The surface this binder covers on its target, a tail protein, joins a helix to the neighbouring strands and offers both greasy side chains and exposed backbone. The binder is a 79-residue miniprotein with three helices.

Target sequence: MRDDKAREVIGEALVAGLKAAGITIDIAQEGYPYKGAANKPYLEVSFSVESTSSQSLGDAGNRSFVRDGVFHVNVYTPFTAGSSAMTAHIYALAVRDIFEGKHFDKDLWFWECKASPAGSNGNYNVAYANCAFRFQEIK

Starting binder: SRLRRKLKRRTRQFREDWKEFLRGIREAKRSGELNSDLPKPIYRKASRSEEQLEREYEKSLRQFEREAREILREAEAAQ

This is the structural model for those sequences.
């Protein structure tokens, strides 16, 4: 699969996994301002993909390019109406659990999935989940 | 109760995860890996002093524990 497809599959899996866990939360993409209501929990998703890490022998159209990436999800929960540090951590763990040890098709793998609280940022508690992934493109 | 044990387990996990995050920040400061934009939370925390990081940890843990006590109180009041 190409890089843009890998991002799409991961994004769809994130939405589906959160729904399956009973979590309703706004998701902002990195580089796009979050436009939801103030004092609501939200996620921010970012991706980092390296170039080719390996290649198999073959003619054009039959070569395998294996690529590595990391995706990172920040979880923001507001301070308002009480403490939400537990909620931020629970959401980060739920994101980690969606991907930890998973194998989506033969062409997309996940490992080294982590989740942690990360203190605060402005009026929000912060937690994150971070997952390494690998995918294969044949061309 | 089952709920009290669950919240104790969550508090331990929260504390352990926080300590691992702090360990990662200290490693990044020592190795000089502060020039990356990603992951942003690690980069931003790496610019803070050890004292600031410890205060953030303690504050965050107290906040978590208050939430756990409130959940227990509400559950007991509903019985």
């Amino acid at each position: 699969m190409r890089d843009d497809k890998a991002r799409e599959v991961i994004g769809e899996a994130l939405v589906a996994g959160l729904k399956a866990a009973g979590i309703t939360i706004d998701i902002a993409q990195e580089g796009y301002p979050y436009k939801g209501a103030a004092n609501k929990p939200y996620l921010e998703v970012s991706f980092s993909v390296e170039s080719t890490s390996s290649q198999s022998l073959g003619d054009a159209g039959n070569r395998s390019f294996v690529r590595d990436g990391v995706f990172h999800v920040n979880v923001y929960t507001p301070f308002t109406a009480g403490s939400s540090a537990m909620t931020a951590h629970i959401y980060a763990l739920a994101v980690r659990d969606i991907f930890e040890g998973k194998h989506f098709d033969k062409d997309l793998w996940f490992w080294e999935c982590k989740a942690s609280p990360a203190g605060s940022n402005g009026n929000y508690n912060v937690a994150y989940a971070n997952c390494a992934f690998r995918f294969q493109e044949i061309k | 109760s089952r709920l009290r044990r669950k919240l104790k387990r969550r508090t331990r996990q929260f504390r352990e995860d926080w300590k691992e995050f702090l360990r990662g920040i200290r490693e990044a400061k020592r190795s000089g890996e502060l020039n990356s934009d990603l992951p942003k939370p690690i980069y931003r925390k790496a610019s803070r002093s050890e004292e600031q990081l410890e205060r953030e940890y303690e504050k965050s843990l107290r906040q978590f524990e208050r939430e756990a006590r409130e959940i227990l109180r509400e559950a007991e009041a509903a019985q």

All structures and binding effects here come from computation, not experiment. Each design makes one or two swaps in the template, the best binder so far, and is compared with it.

Can you tell whether W18Y + L38F tends to improve or spoil predicted binding?

Result: It tends to spoil it badly, leaving no reliable pose. The binder's Trp18, in helix 1, lies over the target's Pro117, Ala118 and Gly119, while its loop residue Leu38 makes no lasting contact. Tyrosine may cover that flat stretch less well, but either swap could be responsible.

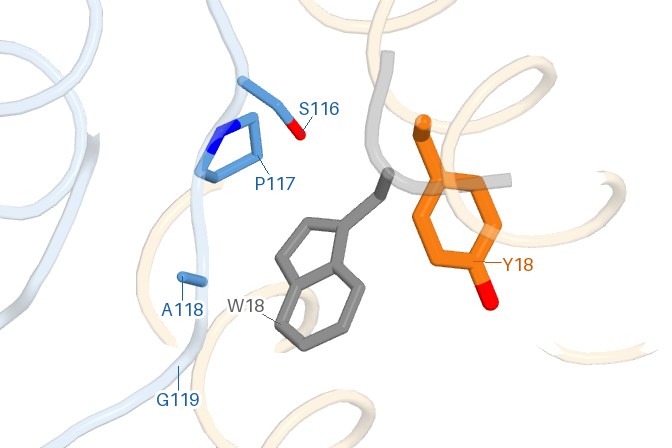
W18Y overlaid on the template's pose near target Ser116 to Gly119, with the old side chain gray, the new one orange and the target blue. These views use one predicted model apiece and draw its polar contacts as dashes; the text goes by what most predictions agree on, which may be fewer bonds.

Is Q13E + F64T likely to strengthen binding?

Result: No, it probably weakens it greatly, and the placement becomes uncertain. Binder Gln13 (helix 1) rests against target His89 and Leu93, and binder Phe64 (helix 3) against target Met86. Adding charge beside a leucine or removing a ring beside a methionine could each be costly.

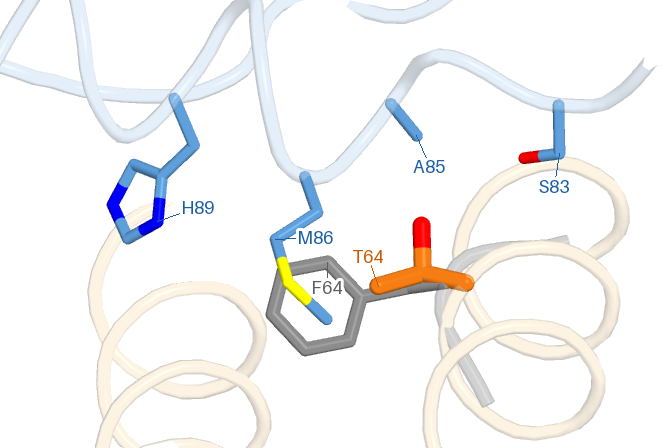
F64T overlaid on the template's pose near target Ala85, Met86 and His89.

Does L38F + E67D make this a better binder in the model?

Result: No, a much worse one, with no dependable pose. Binder Glu67 (helix 3) touches target Met86, and the shorter aspartate may not reach. Since L38F appears again, the loop swap is also a suspect.

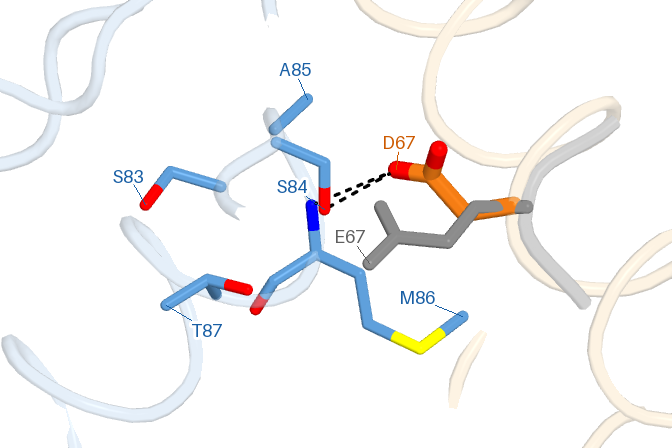
E67D beside target Ser83 to Thr87.

Would you expect P41Y + Q63V to improve or spoil binding?

Result: It is predicted to spoil it. In binder helix 2, Pro41 touches target Asn74; tyrosine instead meets target Asn121 and Val126 and hydrogen-bonds to the Ala118 backbone. Binder position 63, in helix 3, only grazes the target with either side chain. The new contacts do not explain the decline.

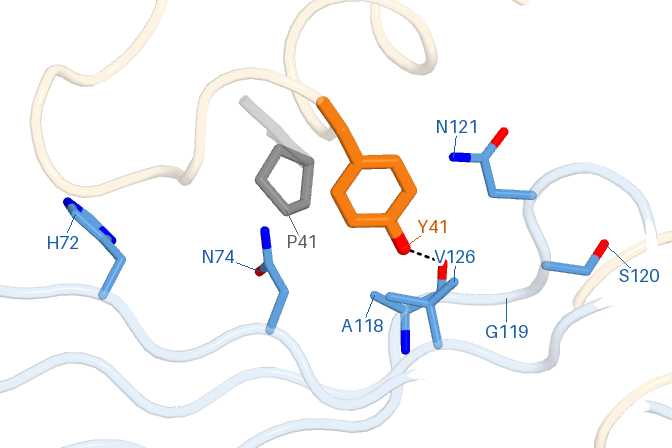
P41Y among target Asn74, Ala118, Asn121 and Val126.

Is F14V + K40N likely to tighten binding?

Result: No, it probably loosens it sharply, and no clear pose emerges. Binder Phe14 (helix 1) nestles among target Ala85, His89 and Pro117, a space valine may underfill. Binder Lys40 (helix 2) has no stable partner in this template, though its swap cannot be cleared.

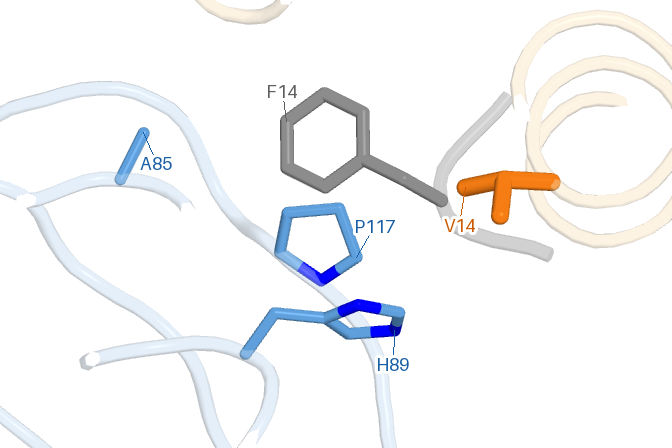
F14V overlaid on the template's pose near target Ala85, His89 and Pro117.

Does F14N alone make a better binder, as computed?

Result: No, a far worse one, without a trustworthy pose. This isolates binder Phe14. Aromatic rings sit well against histidine and proline, and small, polar asparagine presumably cannot replace that packing on target His89 and Pro117.

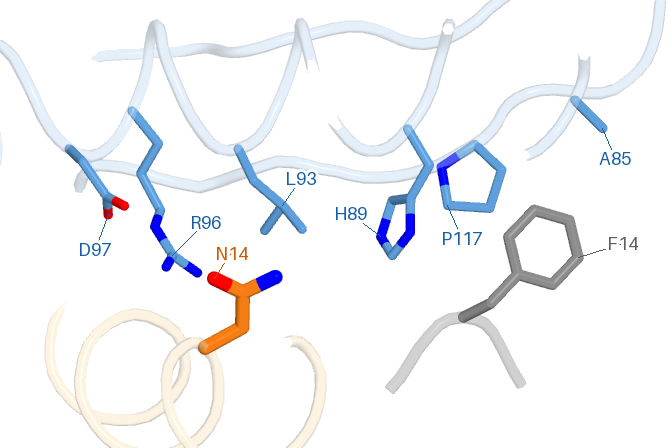
F14N overlaid on the template's pose near target Ala85, His89 and Pro117.

Does F64R tend to help or harm modelled binding?

Result: It harms it severely, and the binder finds no settled position. Arginine puts a charge where the binder's Phe64 meets the greasy target Met86. Together with the threonine variant, this suggests the site prefers a large nonpolar partner.

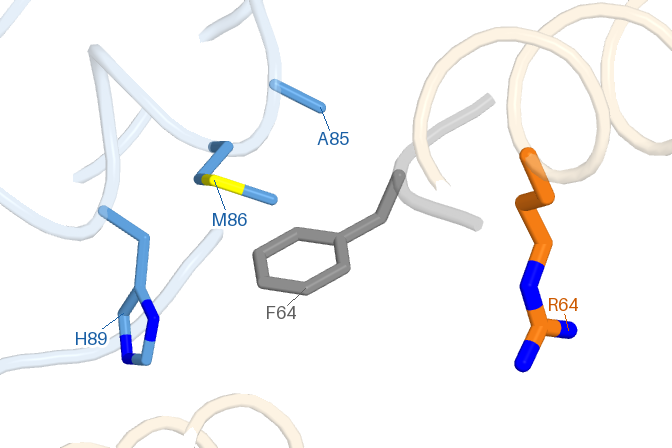
F64R overlaid on the template's pose near target Ala85, Met86 and His89.

Is L7F + L38R likely to strengthen binding?

Result: No, it probably weakens it greatly, again without a reliable pose. Binder Leu7 (helix 1) also leans on target Met86, where a ring might crowd its neighbours. Binder Leu38 could matter to the loop's shape despite lacking a steady target contact, but it is never swapped alone.

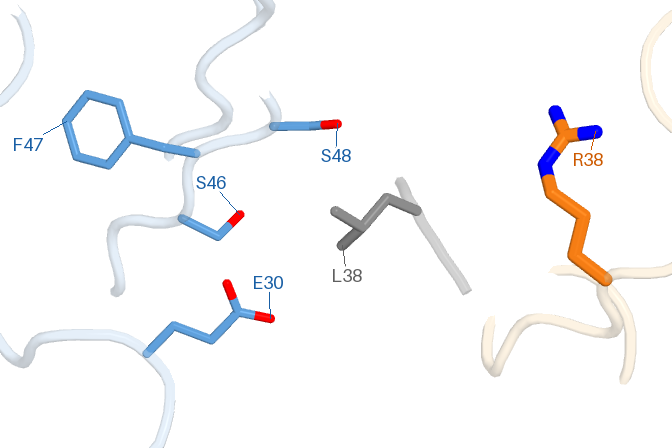
L38R overlaid on the template's pose near target Ser46, Phe47 and Ser48.

Does G24E + K59R make this a better binder in the prediction?

Result: Yes, a far better one, and it becomes the template. Binder Gly24 (helix 1) has no steady contact, whereas glutamate forms a salt bridge with target Lys114 and a hydrogen bond to Tyr128. Binder position 59 (helix 3) stays unengaged. Elsewhere, binder Asp37 gains a hydrogen bond to target Ser48, while binder Asp17 loses hold of target Ser116. The new charge pair is the likeliest cause, though neither swap is tested alone.

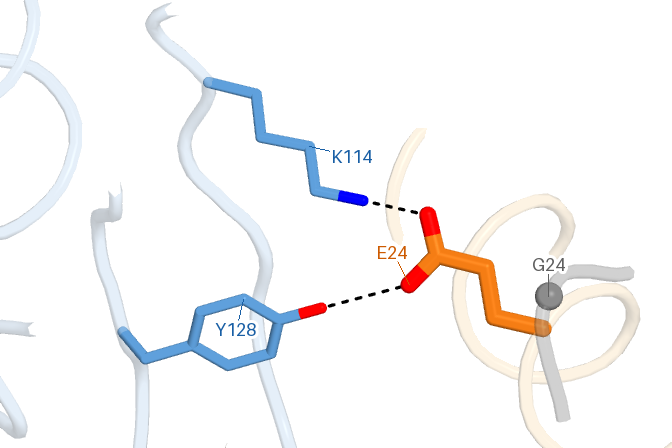
G24E beside target Lys114 and Tyr128.

Can you tell whether F14L improves or spoils predicted binding?

Result: It spoils it badly, leaving the pose uncertain. Leucine keeps binder position 14 greasy, so greasiness alone seems insufficient. Target His89 and Pro117 appear to favor the size and flat face of phenylalanine.

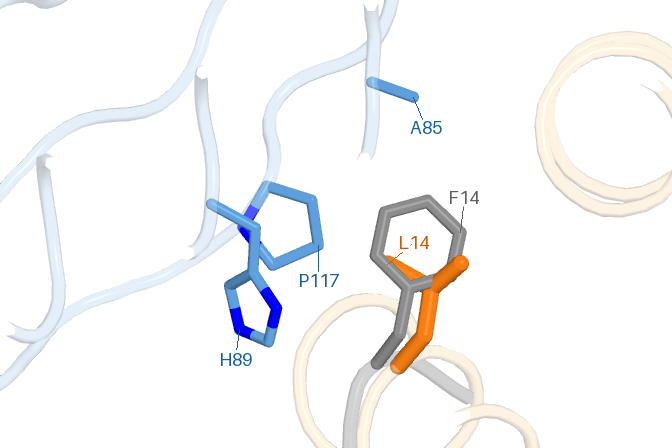
F14L overlaid on the template's pose near target Ala85, His89 and Pro117.

Is E56L likely to strengthen binding?

Result: Yes, likely, and this design is the new template. Binder Glu56 (helix 3) touches target Gly119 and hydrogen-bonds to the Ser120 backbone, while leucine keeps no steady contact. Binder Asp17 regains its backbone hydrogen bond to target Ser116, and binder Lys45 shifts its bond from the target's Ser120 backbone to that of Ala118. Removing a partly buried charge may let the binder settle better, but the contacts leave the cause open.

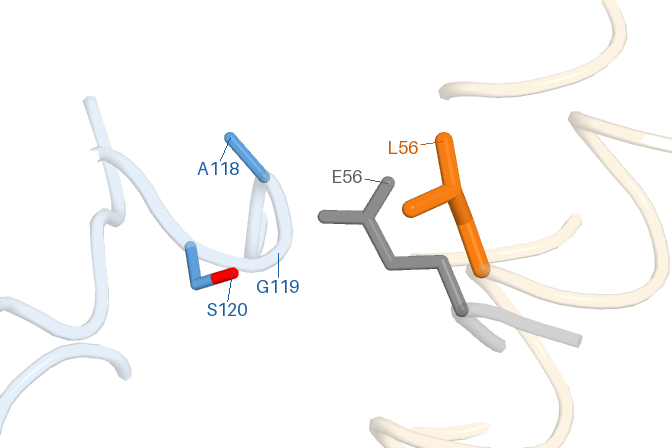
E56L beside target Ala118, Gly119 and Ser120.

Does D37Y make a better binder in the model?

Result: No, a worse one. In the binder's loop, Asp37 hydrogen-bonds to target Ser48 and the His72 backbone and touches Val70, but sits near the like-charged Glu50. Tyrosine removes that repulsion, keeps the His72 and Val70 contacts and bonds to Glu50, while binder Ser36 gains bonds too. However, binder Gln63 loses its contacts with target Phe79, Ser84 and Ala85. A local gain may be unseating the far end.

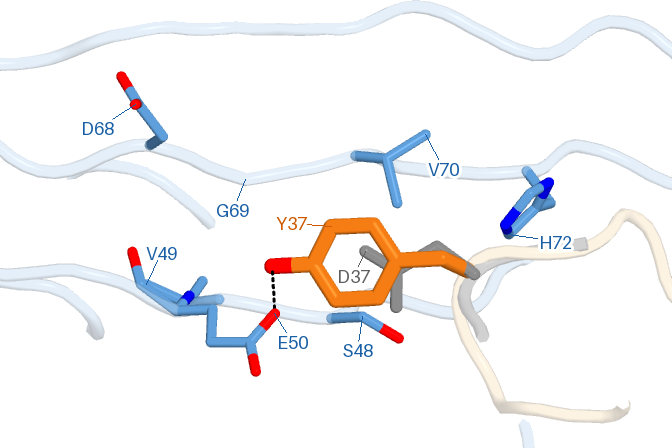
D37Y among target Ser48, Glu50, Val70 and His72.

Would you expect S36R to improve or spoil binding?

Result: In the prediction it seems to do neither, so the template stays. Binder Ser36, in the loop, has no lasting contact, and arginine only brushes target Ser48 and His72. Binder Asp17 loses its backbone bond to target Ser116 at no evident cost.

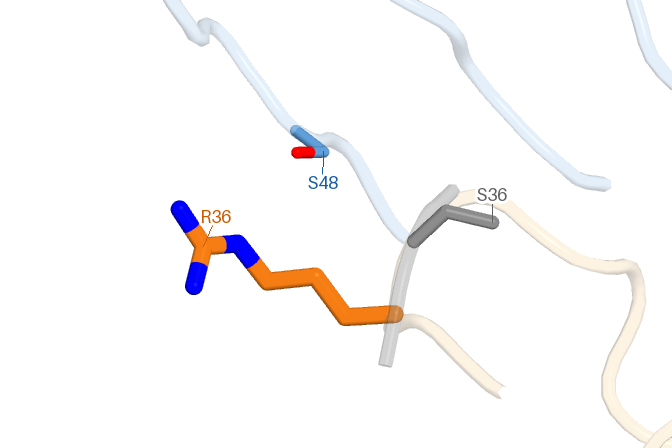
S36R beside target Ser48.

Is F14N likely to strengthen binding in the current template?

Result: No, it probably weakens it greatly, with no dependable pose. Binder Phe14 still rests on target His89 and Pro117, and the swaps carried forward apparently cannot make up for losing its ring.

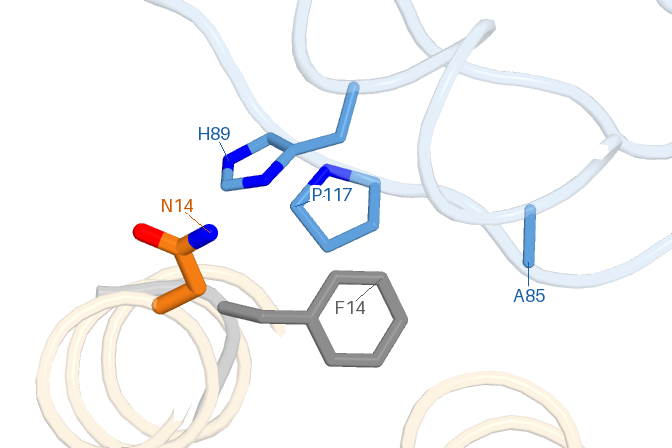
F14N overlaid on the template's pose near target Ala85, His89 and Pro117.

Does F14N + S36R make a better binder, as computed?

Result: No, a much worse one that cannot be placed reliably. S36R is neutral alone, so the loss of binder Phe14's packing is the probable cause.

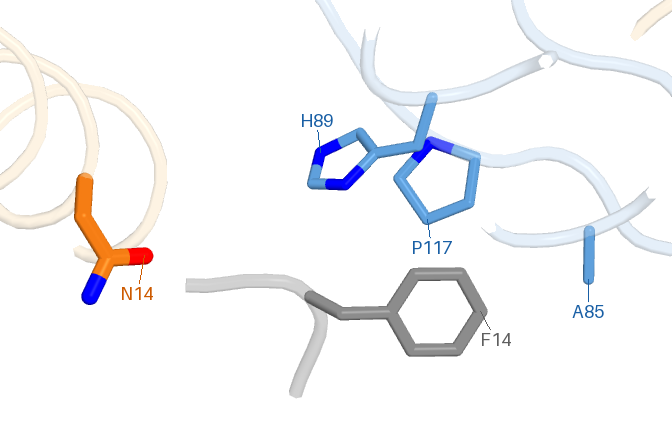
F14N overlaid on the template's pose beside target Ala85, His89 and Pro117.

Does F14N + D37Y tend to help or harm modelled binding?

Result: It harms it severely, and no clear pose remains. Each swap is unfavorable alone, and the tyrosine in the binder's loop evidently offers no substitute for the ring in helix 1.

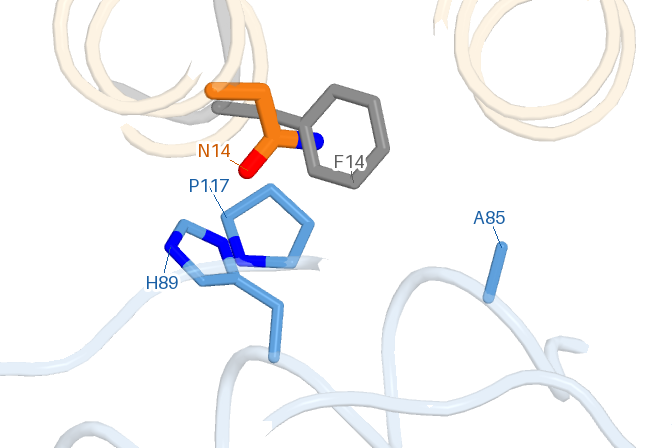
F14N overlaid on the template's pose, with target Ala85, His89 and Pro117.

Is S36R + D37Y likely to tighten binding?

Result: No, it probably loosens it sharply, more than either swap alone. Binder Arg36 makes a backbone hydrogen bond to target Ser48, but binder Tyr37 keeps only the contact with target Val70. Although binder Leu56 now touches target Gly119, binder Gln63 and Glu67 lose contacts along target Ser83 to Ala85. Adjacent bulky residues may shift the loop and pull helix 3 out of place.

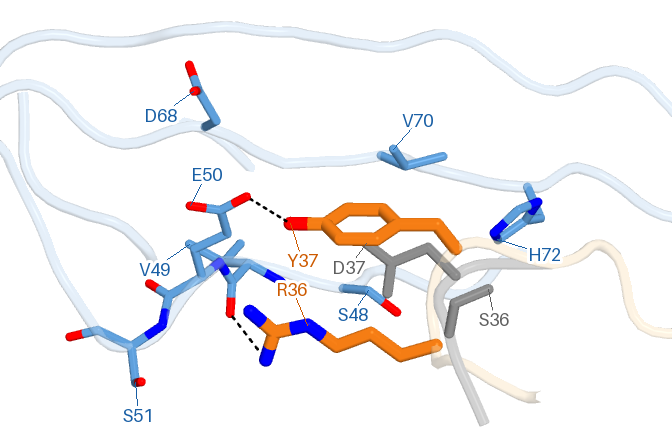
S36R + D37Y near target Ser48, Glu50, Val70 and His72.

Does F14N + R48W make this a better binder in the prediction?

Result: No, a far worse one, with an uncertain pose. Binder Arg48, in a loop, has no steady target contact. Losing binder Phe14 is enough to account for the outcome, so little can be learned about the tryptophan.

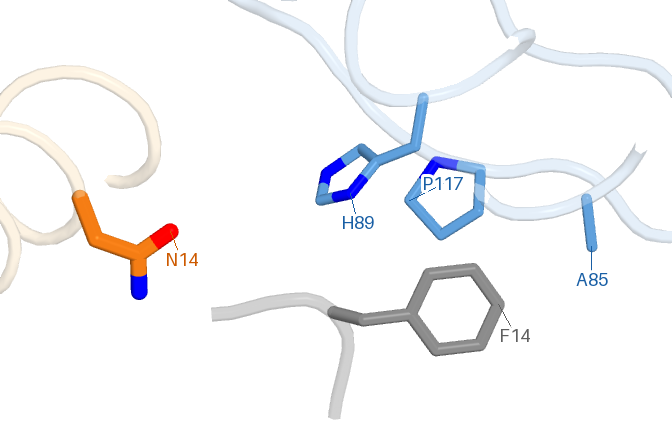
F14N overlaid on the template's pose next to target Ala85, His89 and Pro117.

Can you tell whether K40Y + K45M improves or spoils predicted binding?

Result: It spoils it badly. In this template's helix 2, Lys40 forms a salt bridge with target Glu44, and Lys45 hydrogen-bonds to the target's Ala118 backbone. Tyrosine merely grazes target Asn74, and methionine target Ala118 and Ser120. New contacts from binder Pro41 and Arg44 do not compensate. The lost amino groups probably matter, though their shares cannot be separated.

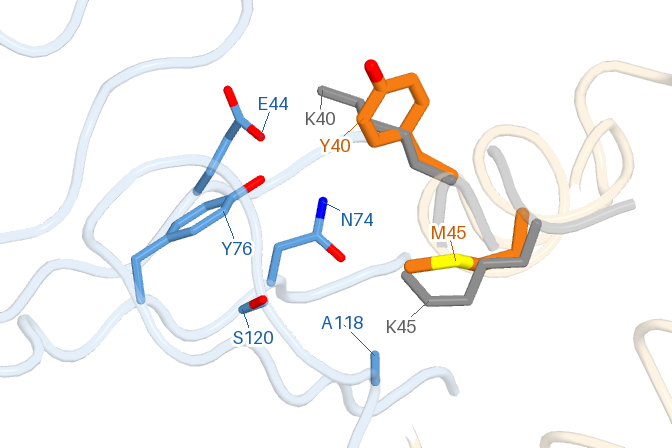
K40Y + K45M near target Glu44, Asn74, Ala118 and Ser120.

The best design carries G24E + K59R + E56L. It has a confidently modelled interface and is predicted to bind far better than the starting binder.

Final binder: SRLRRKLKRRTRQFREDWKEFLREIREAKRSGELNSDLPKPIYRKASRSEEQLERLYERSLRQFEREAREILREAEAAQ

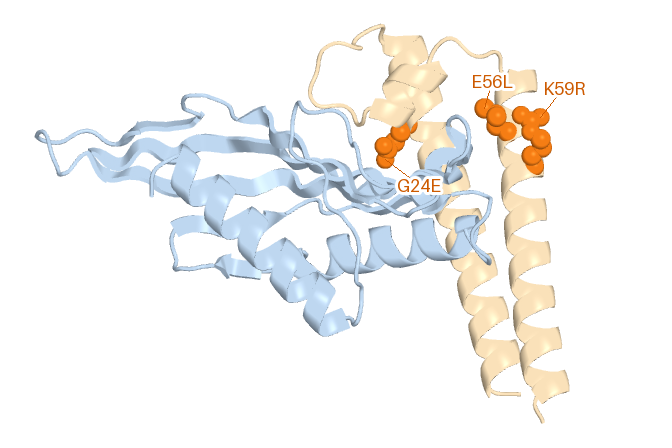
The final complex, with the target pale blue, the binder pale orange and the side chains changed from the start as orange spheres.

The predictions favor a nonpolar core at this interface. The clearest needs are binder Phe14 against target His89 and Pro117, and binder Phe64 against target Met86, which binder Leu7 and Ile71 also touch. Binder Trp18 and Phe21 cover the target's Pro117 to Gly119 and Tyr128, although their individual contributions are untested.

Around that core, the predictions favor well-placed polar partners: glutamate at binder position 24 for target Lys114, lysines at 40 and 45 for target Glu44 and the Ala118 backbone, and aspartate at 37 for target Ser48. Binder Gln63 and Glu67 hold the target's Ser83 to Ala85, and leucine does better than glutamate at binder position 56.

They argue against smaller or polar residues at binder position 14, a positive charge at 64, and tyrosine at 37, especially beside Arg36. Extra contacts in one spot are no guarantee of better predicted binding, particularly when contacts elsewhere give way.